Mutations in a minibinder designed against an archaeal glycosyltransferase

The target is a glycosyltransferase from a Nitrososphaeraceae archaeon, possibly a single domain of it.

Target sequence: MVNIVHINLNARGGSERLTLAVIRALKEDNDMDIDIDLTTLQKPDVHKIEETYGKTGLMAVRNINRVNIIPSIENVQLKKKYDLIINTHGDMFPFSQKDFSKDNAITYCHFPLAKYLIDVENEEYARLIYGQRFSDMVEYKKHLHLARNAYIDMIRNSTVLTNSEYSRKAIYKTFKIDSTVLSPPVDVDLFRKAVLFS

Starting binder sequence: NEKFAIKLVSALQAVALTFGGPSSPERRKDMNESLLNFVEEQFEDNGLSPEEVEEMYEVVAEVLREQGVSDEEIEERKERYLRKLQ

Modelled complex:
């Protein structure tokens, strides 16, 4: 059983294309009946997604687990265990599951934005994301640090992939972990092999 | 209530980040619609009263404006949502 973690497929960009390609590749394996759940914040608008990408594997997903916003920063504990977790969103969705390990978790990190937000070296970007009212509140900054630390724990317990040498270097600088470059268009056979060997 | 507002703002910002900054007018429109839909989903999921919706819109409007959603669109969607509650 596979859990695919992606915060919002409705953005319909490169990260979302990758996620849908992984879902389709896993469902097209004739030798395996793989149950796939999707864990997300926002319900996918299947109509708009199919307008962008054509037919996808999204309708073949068994369950869509919408994370309630109340626990999102304090790491939502999924009650169900999975043989494999594939996080294709990257570094901004703090999400934990028991028994997270490099043997059962893959994270595709496009760029380590969490450090940017928390370290606030890019105040213009932080202002765009946080809003003026909340950007200086001590309690809000504590909340963001908790989210960053939760993601760091998750990504350190994953096999980490990324989109470029530039991003690989940034991930190492940010998290002190190694990652493997798997440039788009992504070879989905890597994900099929992860399911077989989990 | 203040904890709910902080969590709502944080989650709204997480949704905004999935767009990675709008690269075109079409993507800007998609981002704005997605952000407003997410806000409404949270109101429905948590059963907010009309008074609570008004209060929470004041909180999230600042974030929506910083993300590039116009005041006109924010007000239109707020009024539309409140009418649905009647």
């Amino acid at each position: 059983m596979v859990n695919i973690v992606h915060i919002n497929l409705n953005a319909r960009g490169g990260s979302e294309r990758l996620t849908l390609a992984v879902i389709r590749a896993l469902k097209e394996d004739n030798d395996m009946d793989i149950d796939i759940d999707l864990t997300t914040l926002q319900k996918p608008d299947v109509h708009k997604i199919e307008e962008t990408y054509g037919k996808t594997g999204l309708m073949a997903v068994r369950n869509i687990n919408r994370v309630n916003i109340i626990p999102s920063i304090e790491n939502v504990q999924l009650k169900k265990k999975y043989d494999l977790i594939i996080n294709t969103h990257g570094d901004m969705f703090p999400f934990s599951q028991k028994d997270f390990s490099k043997d059962n978790a893959i994270t595709y990190c496009h760029f380590p934005l969490a450090k940017y937000l928390i370290d606030v070296e890019n105040e213009e970007y932080a202002r765009l994301i946080y809003g003026q009212r909340f950007s200086d509140m001590v309690e809000y900054k504590k909340h963001l640090h908790l989210a960053r630390n939760a993601y760091i724990d998750m990504i350190r317990n994953s096999t980490v992939l990324t989109n470029s040498e530039y991003s690989r270097k940034a991930i190492y600088k940010t998290f002190k972990i190694d990652s493997t470059v798997l440039s788009p268009p992504v070879d989905v056979d890597l994900f099929r092999k992860a399911v077989l060997f989990s | 209530n203040e904890k709910f507002a902080i969590k709502l703002v944080s989650a709204l910002q997480a949704v905004a980040l999935t767009f990675g900054g709008p690269s075109s007018p079409e993507r800007r429109k998609d981002m704005n619609e997605s952000l407003l839909n997410f806000v409404e989903e949270q109101f429905e999921d948590n059963g907010l009263s009309p008074e609570e919706v008004e209060e929470m819109y004041e909180v999230v409007a600042e974030v929506l404006r910083e993300q590039g959603v116009s005041d006109e669109e924010i007000e239109e969607r707020k009024e539309r949502y409140l009418r649905k509650l009647q």

All structures and effects described here are computed predictions of the binding interface, not measurements.

The first mutant of the binder is p.Val15Ala/p.Leu17Val. In its first helix, Val15 grazes target Ile7, Asn8, Leu41 and Gln42, while Leu17 rests on target Met92. The predicted effect is negative, and the starting design remains the running best. The mutant cannot be placed reliably on the target. Both side chains shrink, so lost packing is a plausible cause.

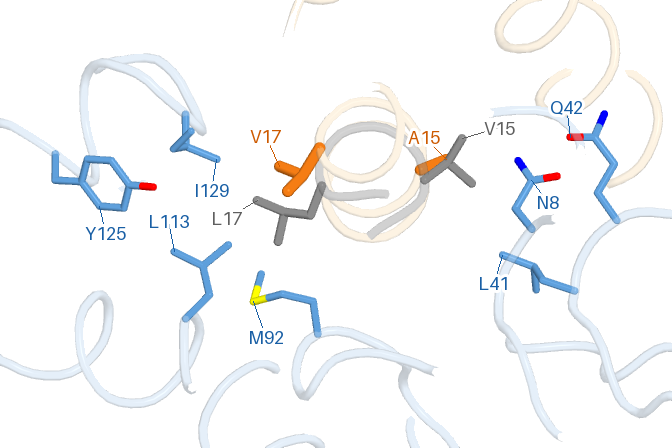
Binder p.Val15Ala/p.Leu17Val near target Asn8, Leu41, Gln42 and Met92, with old side chains in gray, new ones in orange and target residues in blue. Each close-up shows one of several predicted models, with close polar atoms joined by dashes; some don't hold up in repeat predictions, and the text doesn't count them.

Mutant p.Lys7Arg/p.Val15Phe pairs a phenylalanine at position 15 with a change to Lys7, which lies against target Ile70 and His143 and hydrogen-bonds to the Ile70 backbone. Here the predicted effect is positive, and both mutations enter the running best. Arg7 keeps those contacts and adds a hydrogen bond to the backbone of target Pro71, while Phe15 packs against target Asn8, Leu41 and Gln42. Arginine's branched tip suits exposed backbone carbonyls, and the ring probably fills space that valine left open. Either or both may account for the gain.

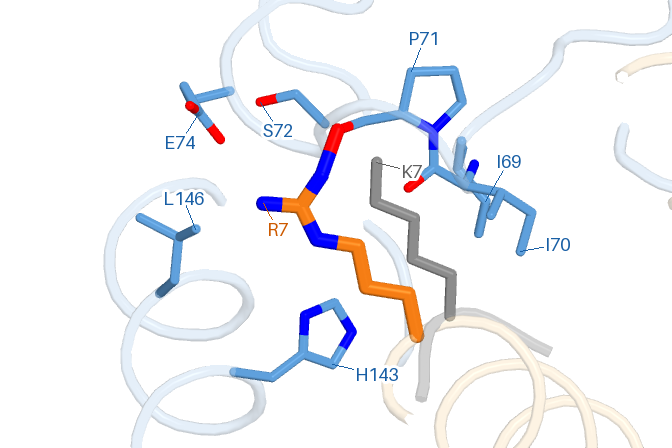
Binder p.Lys7Arg beside target Ile70, Pro71 and His143.

In p.Leu8Ile/p.Asp30Arg, the original Leu8 contacts target Ile70, and Asp30, in the second helix, forms salt bridges with target Arg12 and Lys48. The predicted effect is strongly negative. No dependable binding position emerges. Arginine facing these positive side chains would turn attraction into repulsion, although the branched isoleucine may also fit its helix poorly.

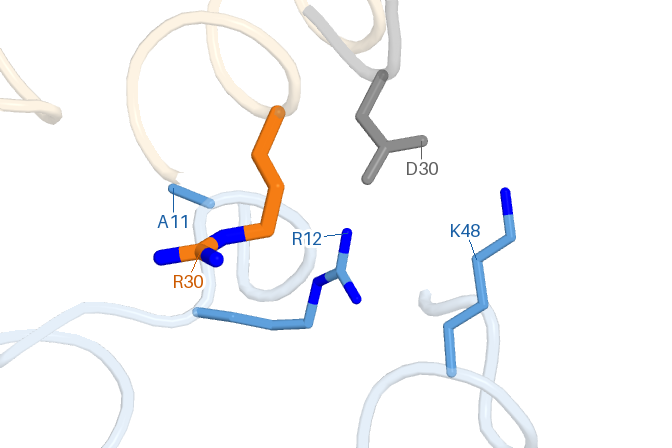
Binder p.Asp30Arg with target Arg12 and Lys48.

Mutant p.Arg27Trp/p.Glu41Gln alters hydrogen-bonding residues of the second helix. Arg27 bonds to the backbone of target Ala11, despite the like charge of target Arg12 nearby, and Glu41 bonds to target Gln42. The pair has a large negative predicted effect, and the arrangement of the complex becomes uncertain. Tryptophan may be unable to reproduce arginine's reach to the backbone, but the loss of charge at position 41 could also contribute.

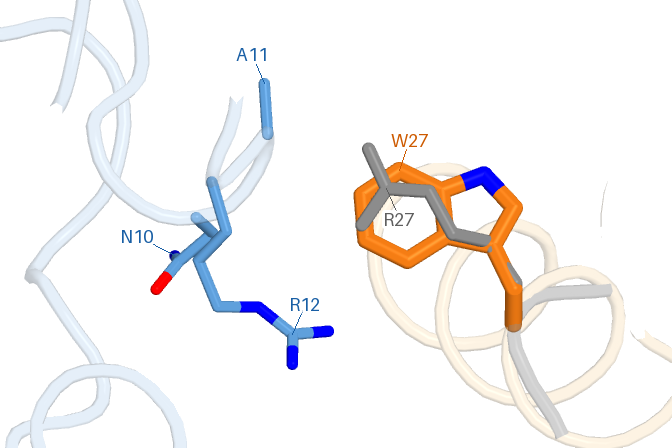
Binder p.Arg27Trp, overlaid on the earlier design's pose, near target Asn10, Ala11 and Arg12.

Both residues replaced in p.Phe4Lys/p.Phe15Ala are aromatic: Phe4 lies on target Ile70, and Phe15 on target Asn8, Leu41 and Gln42. The predicted effect is negative. Lys4 still contacts Ile70, whereas Ala15 only brushes Asn8 and Gln42. Lost bulk at position 15 is a likely contributor, consistent with the earlier alanine mutant there.

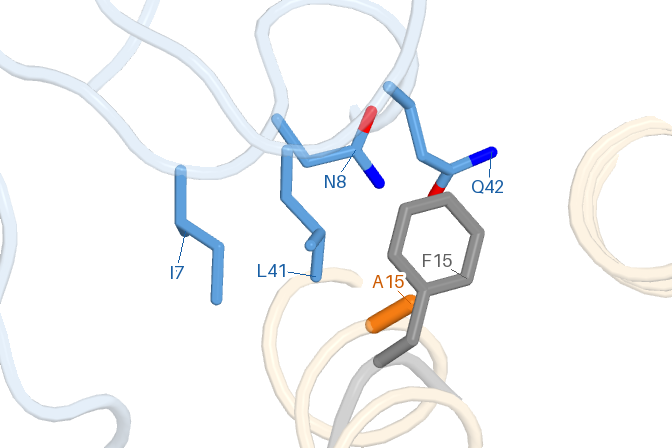
Binder p.Phe15Ala facing target Asn8, Leu41 and Gln42.

Mutant p.Leu17Gln/p.Glu66Lys changes the leucine on target Met92 and a third-helix glutamate with no stable target contact. Its predicted effect is negative. Gln17 leaves Met92 and only skims target Asp91, Leu113 and Ile129, while Lys66 comes loosely against target Arg127, Leu128, Ile129 and Gly131. Neither gains a firm partner, and lysine near Arg127 may be electrostatically unfavorable.

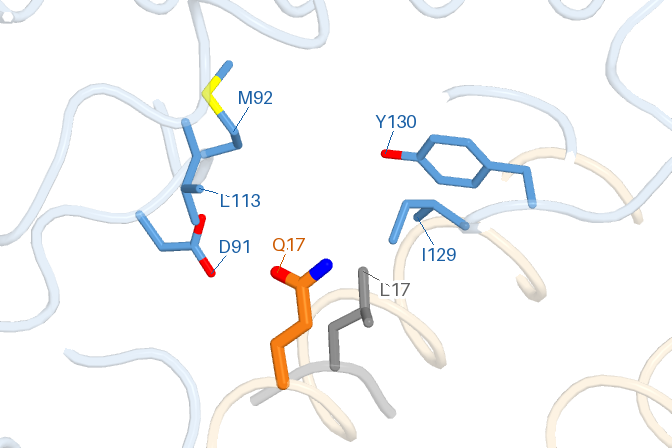
Binder p.Leu17Gln among target Asp91, Met92, Leu113 and Ile129.

With p.Leu8Phe/p.Phe15Ile, the substitutions fall on Leu8, against target Ile70, and Phe15, against target Asn8, Leu41 and Gln42. The predicted effect is neutral, and the running best is unchanged. Both new side chains keep their predecessors' partners. This suggests that position 15 needs hydrophobic bulk more than an aromatic ring as such.

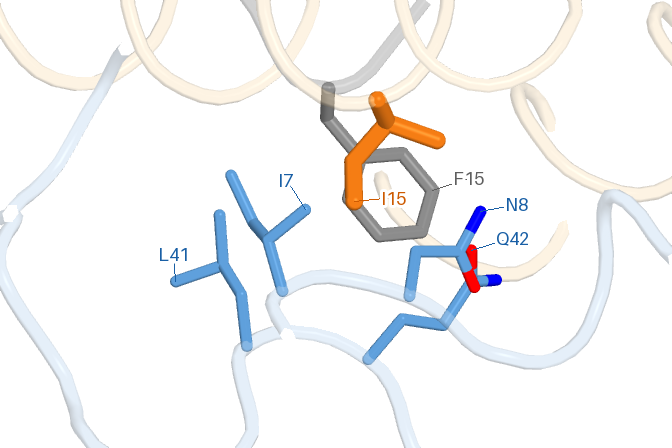
Binder p.Phe15Ile alongside target Asn8, Leu41 and Gln42.

Mutant p.Arg7Phe/p.Arg27Gln replaces arginines that hydrogen-bond to the target backbone, Arg7 at Ile70 and Pro71 and Arg27 at Ala11. The predicted effect is negative by a wide margin, with no well-defined complex. Phenylalanine cannot donate a side-chain hydrogen bond and glutamine is shorter than arginine, so both attachments may be lost together.

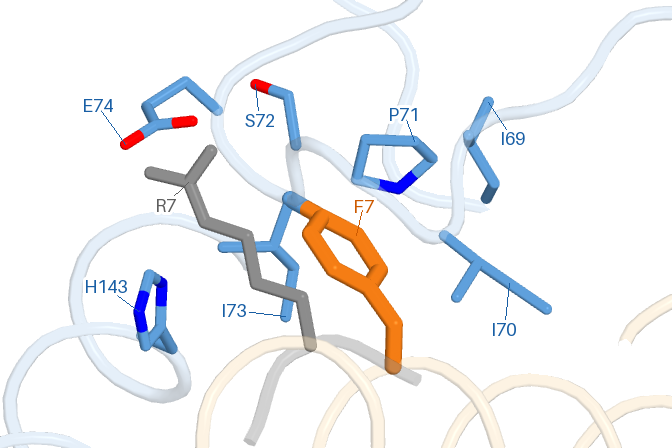
Binder p.Arg7Phe near target Ile70, Pro71, Glu74 and His143.

In the second helix, p.Asp45Lys/p.Asn46Glu changes adjacent residues. Asp45 forms a salt bridge with target Arg66, and Asn46 hydrogen-bonds to target Asn68 and touches target Ile70. A large negative effect is predicted, and the binder's placement is unresolved. Lysine would set a positive charge against Arg66, while glutamate would bring a charge near the nonpolar Ile70. Their separate costs are unknown.

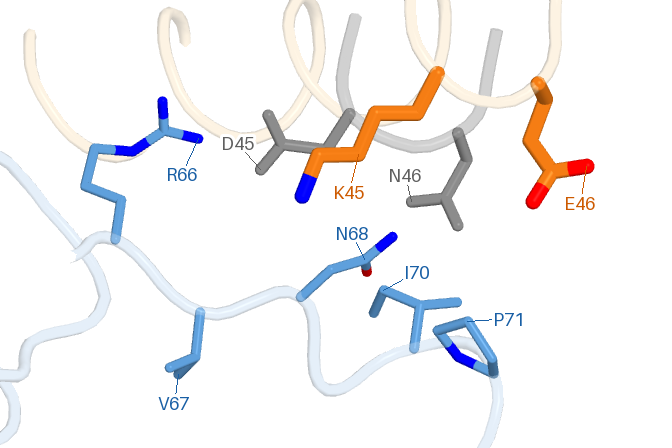
Binder p.Asp45Lys/p.Asn46Glu, overlaid on the earlier design's pose, beside target Arg66, Asn68 and Ile70.

Mutant p.Ile6Leu/p.Arg7Ile changes Ile6, which sits on target Met137, Glu139 and Tyr140, along with the backbone-bonded Arg7. The predicted effect is strongly negative. Leu6 exchanges Tyr140 for target Phe134 and His143, and Ile7 packs on target Ile69 and Ile70 without hydrogen bonds. Further along the helix, binder Thr18 loses its hydrogen bond to target Asn8, suggesting that the disturbance spreads across the interface.

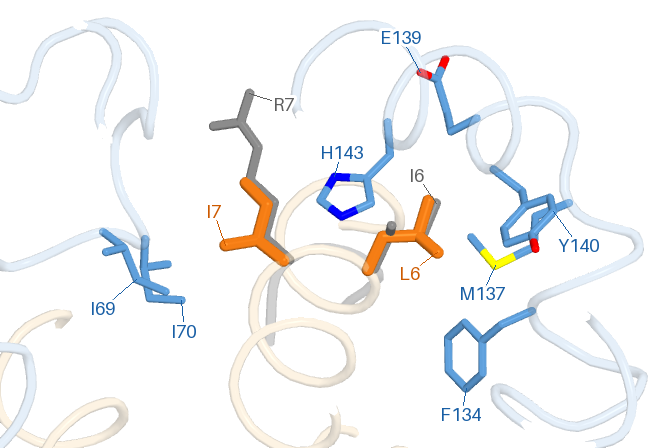
Binder p.Ile6Leu/p.Arg7Ile, with the old binder overlaid on the new pose, near target Ile69, Ile70, Phe134, Tyr140 and His143.

In p.Val9Ser/p.Phe19Tyr, Val9 has no steady target partner in the running best, and Phe19, in the loop after the first helix, lies against target Asn8 and Ala11. The predicted effect is negative. Ser9 touches target Phe134, Tyr19 packs on target Asn10 and Ala11, and binder Thr18 loses its packing on Asn8. A small polar serine may suit Phe134 poorly, but the pairing leaves the cause open.

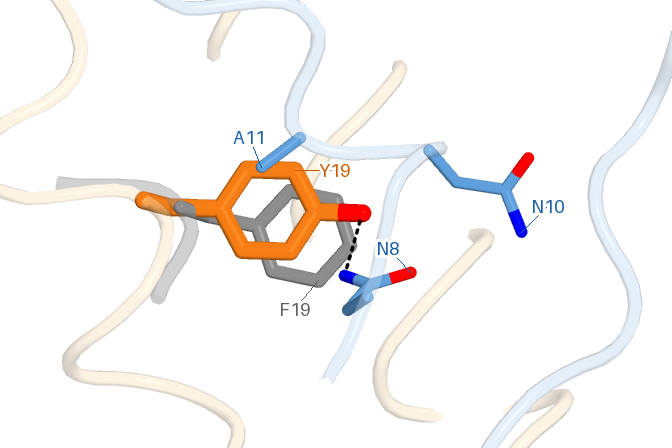
Binder p.Phe19Tyr with target Asn8, Asn10 and Ala11.

Mutant p.Arg7Met/p.Leu17Met puts methionine in place of both the arginine bonded to the target backbone and the leucine on target Met92. The predicted effect is again negative. Met7 packs against target Ile69, Ser72 and Ile73, and Met17 against target Leu113, Ile129 and Tyr130. As with the other nonpolar replacements of Arg7, greasy contact apparently does not make up for the backbone hydrogen bonds.

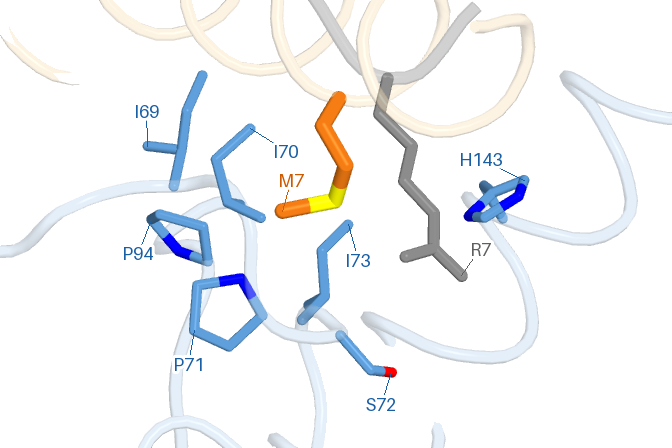
Binder p.Arg7Met beside target Ile69, Ile70, Ser72 and Ile73.

Mutant p.Thr18Asn/p.Glu66Ile changes Thr18, which packs on target Ile7 and Asn8 and hydrogen-bonds to the latter, and Glu66, which has no lasting contact. For this pair the predicted effect is negative. Asn18 retains only Ile7, and Ile66 barely reaches target Ile129, Tyr130 and Gly131. Threonine's compact combination of hydroxyl and methyl probably fits beside Asn8 better than an amide does.

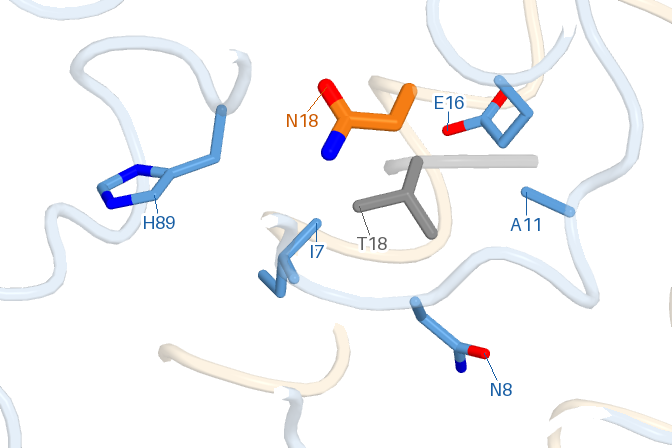
Binder p.Thr18Asn near target Ile7, Asn8 and His89.

In p.Phe19Tyr/p.Gln67Lys, the phenylalanine on target Asn8 and Ala11 changes together with Gln67, a third-helix residue without a steady target contact. The predicted effect is positive, and both mutations are carried forward. Tyr19 packs on target Asn10 and Ala11, while Lys67 finds no stable partner. The contacts do not explain the gain. Since Tyr19 made the same contacts when paired with Ser9, the different outcome may reflect a cost of that serine or an indirect benefit of Lys67.

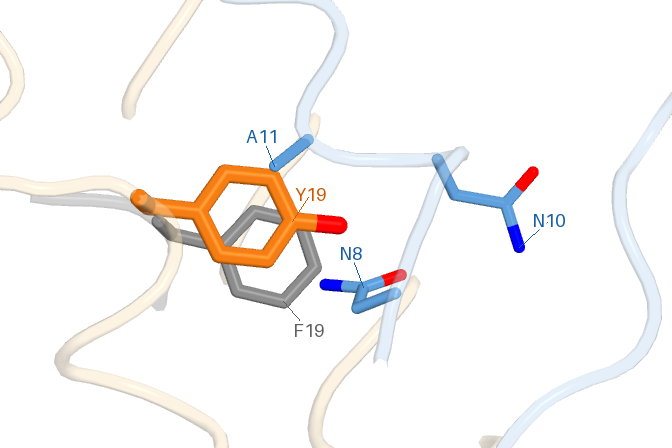
Binder p.Phe19Tyr against target Asn8, Asn10 and Ala11.

Mutant p.Ser10Leu/p.Leu17Ser changes Ser10, which hydrogen-bonds to target His143, and Leu17, now only in light contact with target Met92. Its predicted effect is positive, making it the running best. Leu10 settles among target Ile73, Met92, Tyr140, His143 and Leu144, whereas Ser17 merely grazes target Asp91. Filling this largely hydrophobic pocket probably outweighs the lost hydrogen bond. Leu10 also covers Met92, which may make leucine at position 17 dispensable.

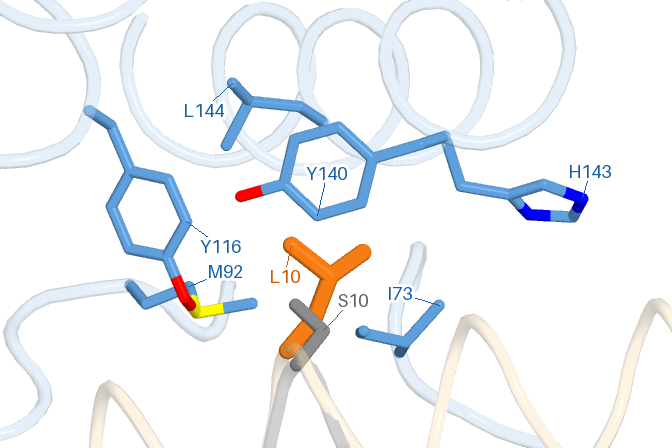
Binder p.Ser10Leu among target Ile73, Met92, Tyr140, His143 and Leu144.

In p.Phe38Ile/p.Gln42Tyr, both sites lie in the second helix, with Phe38 on target Leu41 and binder Gln42 on target Ile70. The predicted effect is large and negative. No reliable complex is obtained, so the cause is uncertain. Isoleucine may fall short of Leu41, or tyrosine may crowd the region around Ile70.

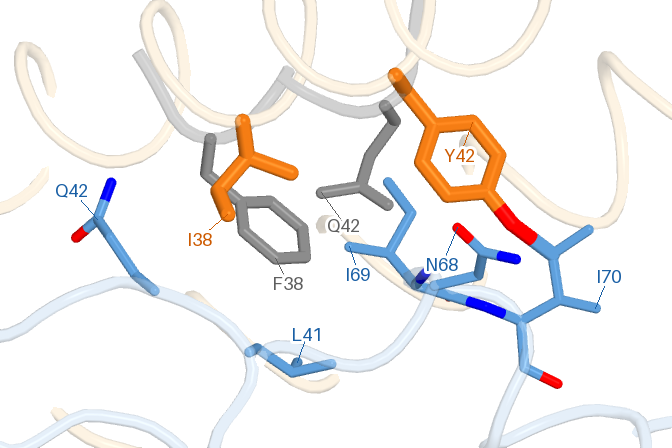
Binder p.Phe38Ile/p.Gln42Tyr near target Leu41 and Ile70.

Mutant p.Glu2Ala/p.Leu10Gln replaces Glu2, at the fringe of target Glu139, and Leu10, which fills the pocket between target Met92 and Leu144. The predicted effect is negative. Ala2 has no steady contact. Gln10 hydrogen-bonds to the backbone of target Tyr140 and packs on Tyr140 and His143, but gives up Ile73, Met92 and Leu144. As with serine, a polar side chain seems to serve this pocket less well than leucine.

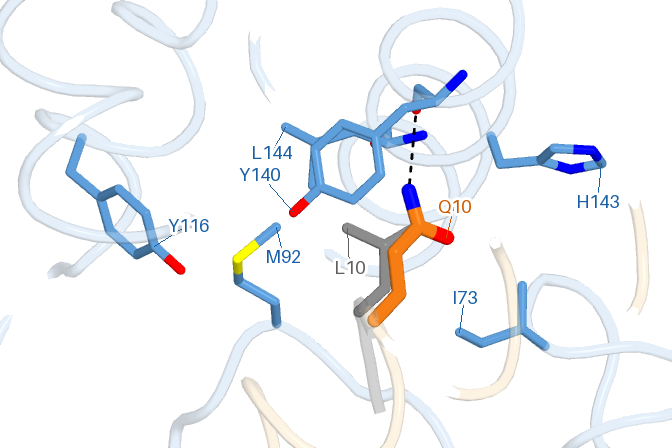
Binder p.Leu10Gln with target Ile73, Met92, Tyr140, His143 and Leu144.

The best design overall carries p.Lys7Arg/p.Ser10Leu/p.Val15Phe/p.Leu17Ser/p.Phe19Tyr/p.Gln67Lys. Relative to the start, the predicted effect is strongly positive, and the interface is modelled with confidence. In this complex, Arg7 also forms a salt bridge with target Glu74 and a hydrogen bond to target His143, and Tyr19 hydrogen-bonds to target Asn8.

Final binder sequence: NEKFAIRLVLALQAFASTYGGPSSPERRKDMNESLLNFVEEQFEDNGLSPEEVEEMYEVVAEVLREKGVSDEEIEERKERYLRKLQ

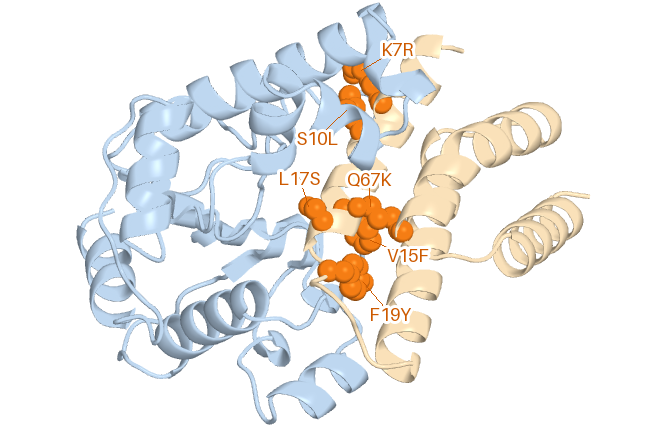
The whole final complex, with the target in pale blue, the binder in pale orange and side chains that differ from the start as orange spheres.

The predictions favor a binder whose first helix combines hydrophobic packing with well-placed hydrogen bonds, though mutations were made in pairs and single-position preferences remain inferences. Binder position 10 favors leucine in the pocket of target Ile73, Met92, Tyr140, His143 and Leu144. Position 15 favors a bulky nonpolar residue, phenylalanine or isoleucine, near target Asn8 and Gln42. Arginine is preferred at position 7, reaching the backbone of target Ile70 and Pro71, and threonine at position 18, beside target Asn8. Tyrosine is accommodated at position 19, as is serine at position 17 when Leu10 is present.

On the second helix, the predictions favor keeping Asp30 opposite target Arg12 and Lys48, Asp45 opposite target Arg66, and Arg27 at the backbone of target Ala11. They also support retaining binder Phe38 on target Leu41 and binder Gln42 and Asn46 near target Ile70 and Asn68. They weigh against positive charges in place of those aspartates, nonpolar replacements for Arg7, polar residues at position 10 and alanine at position 15.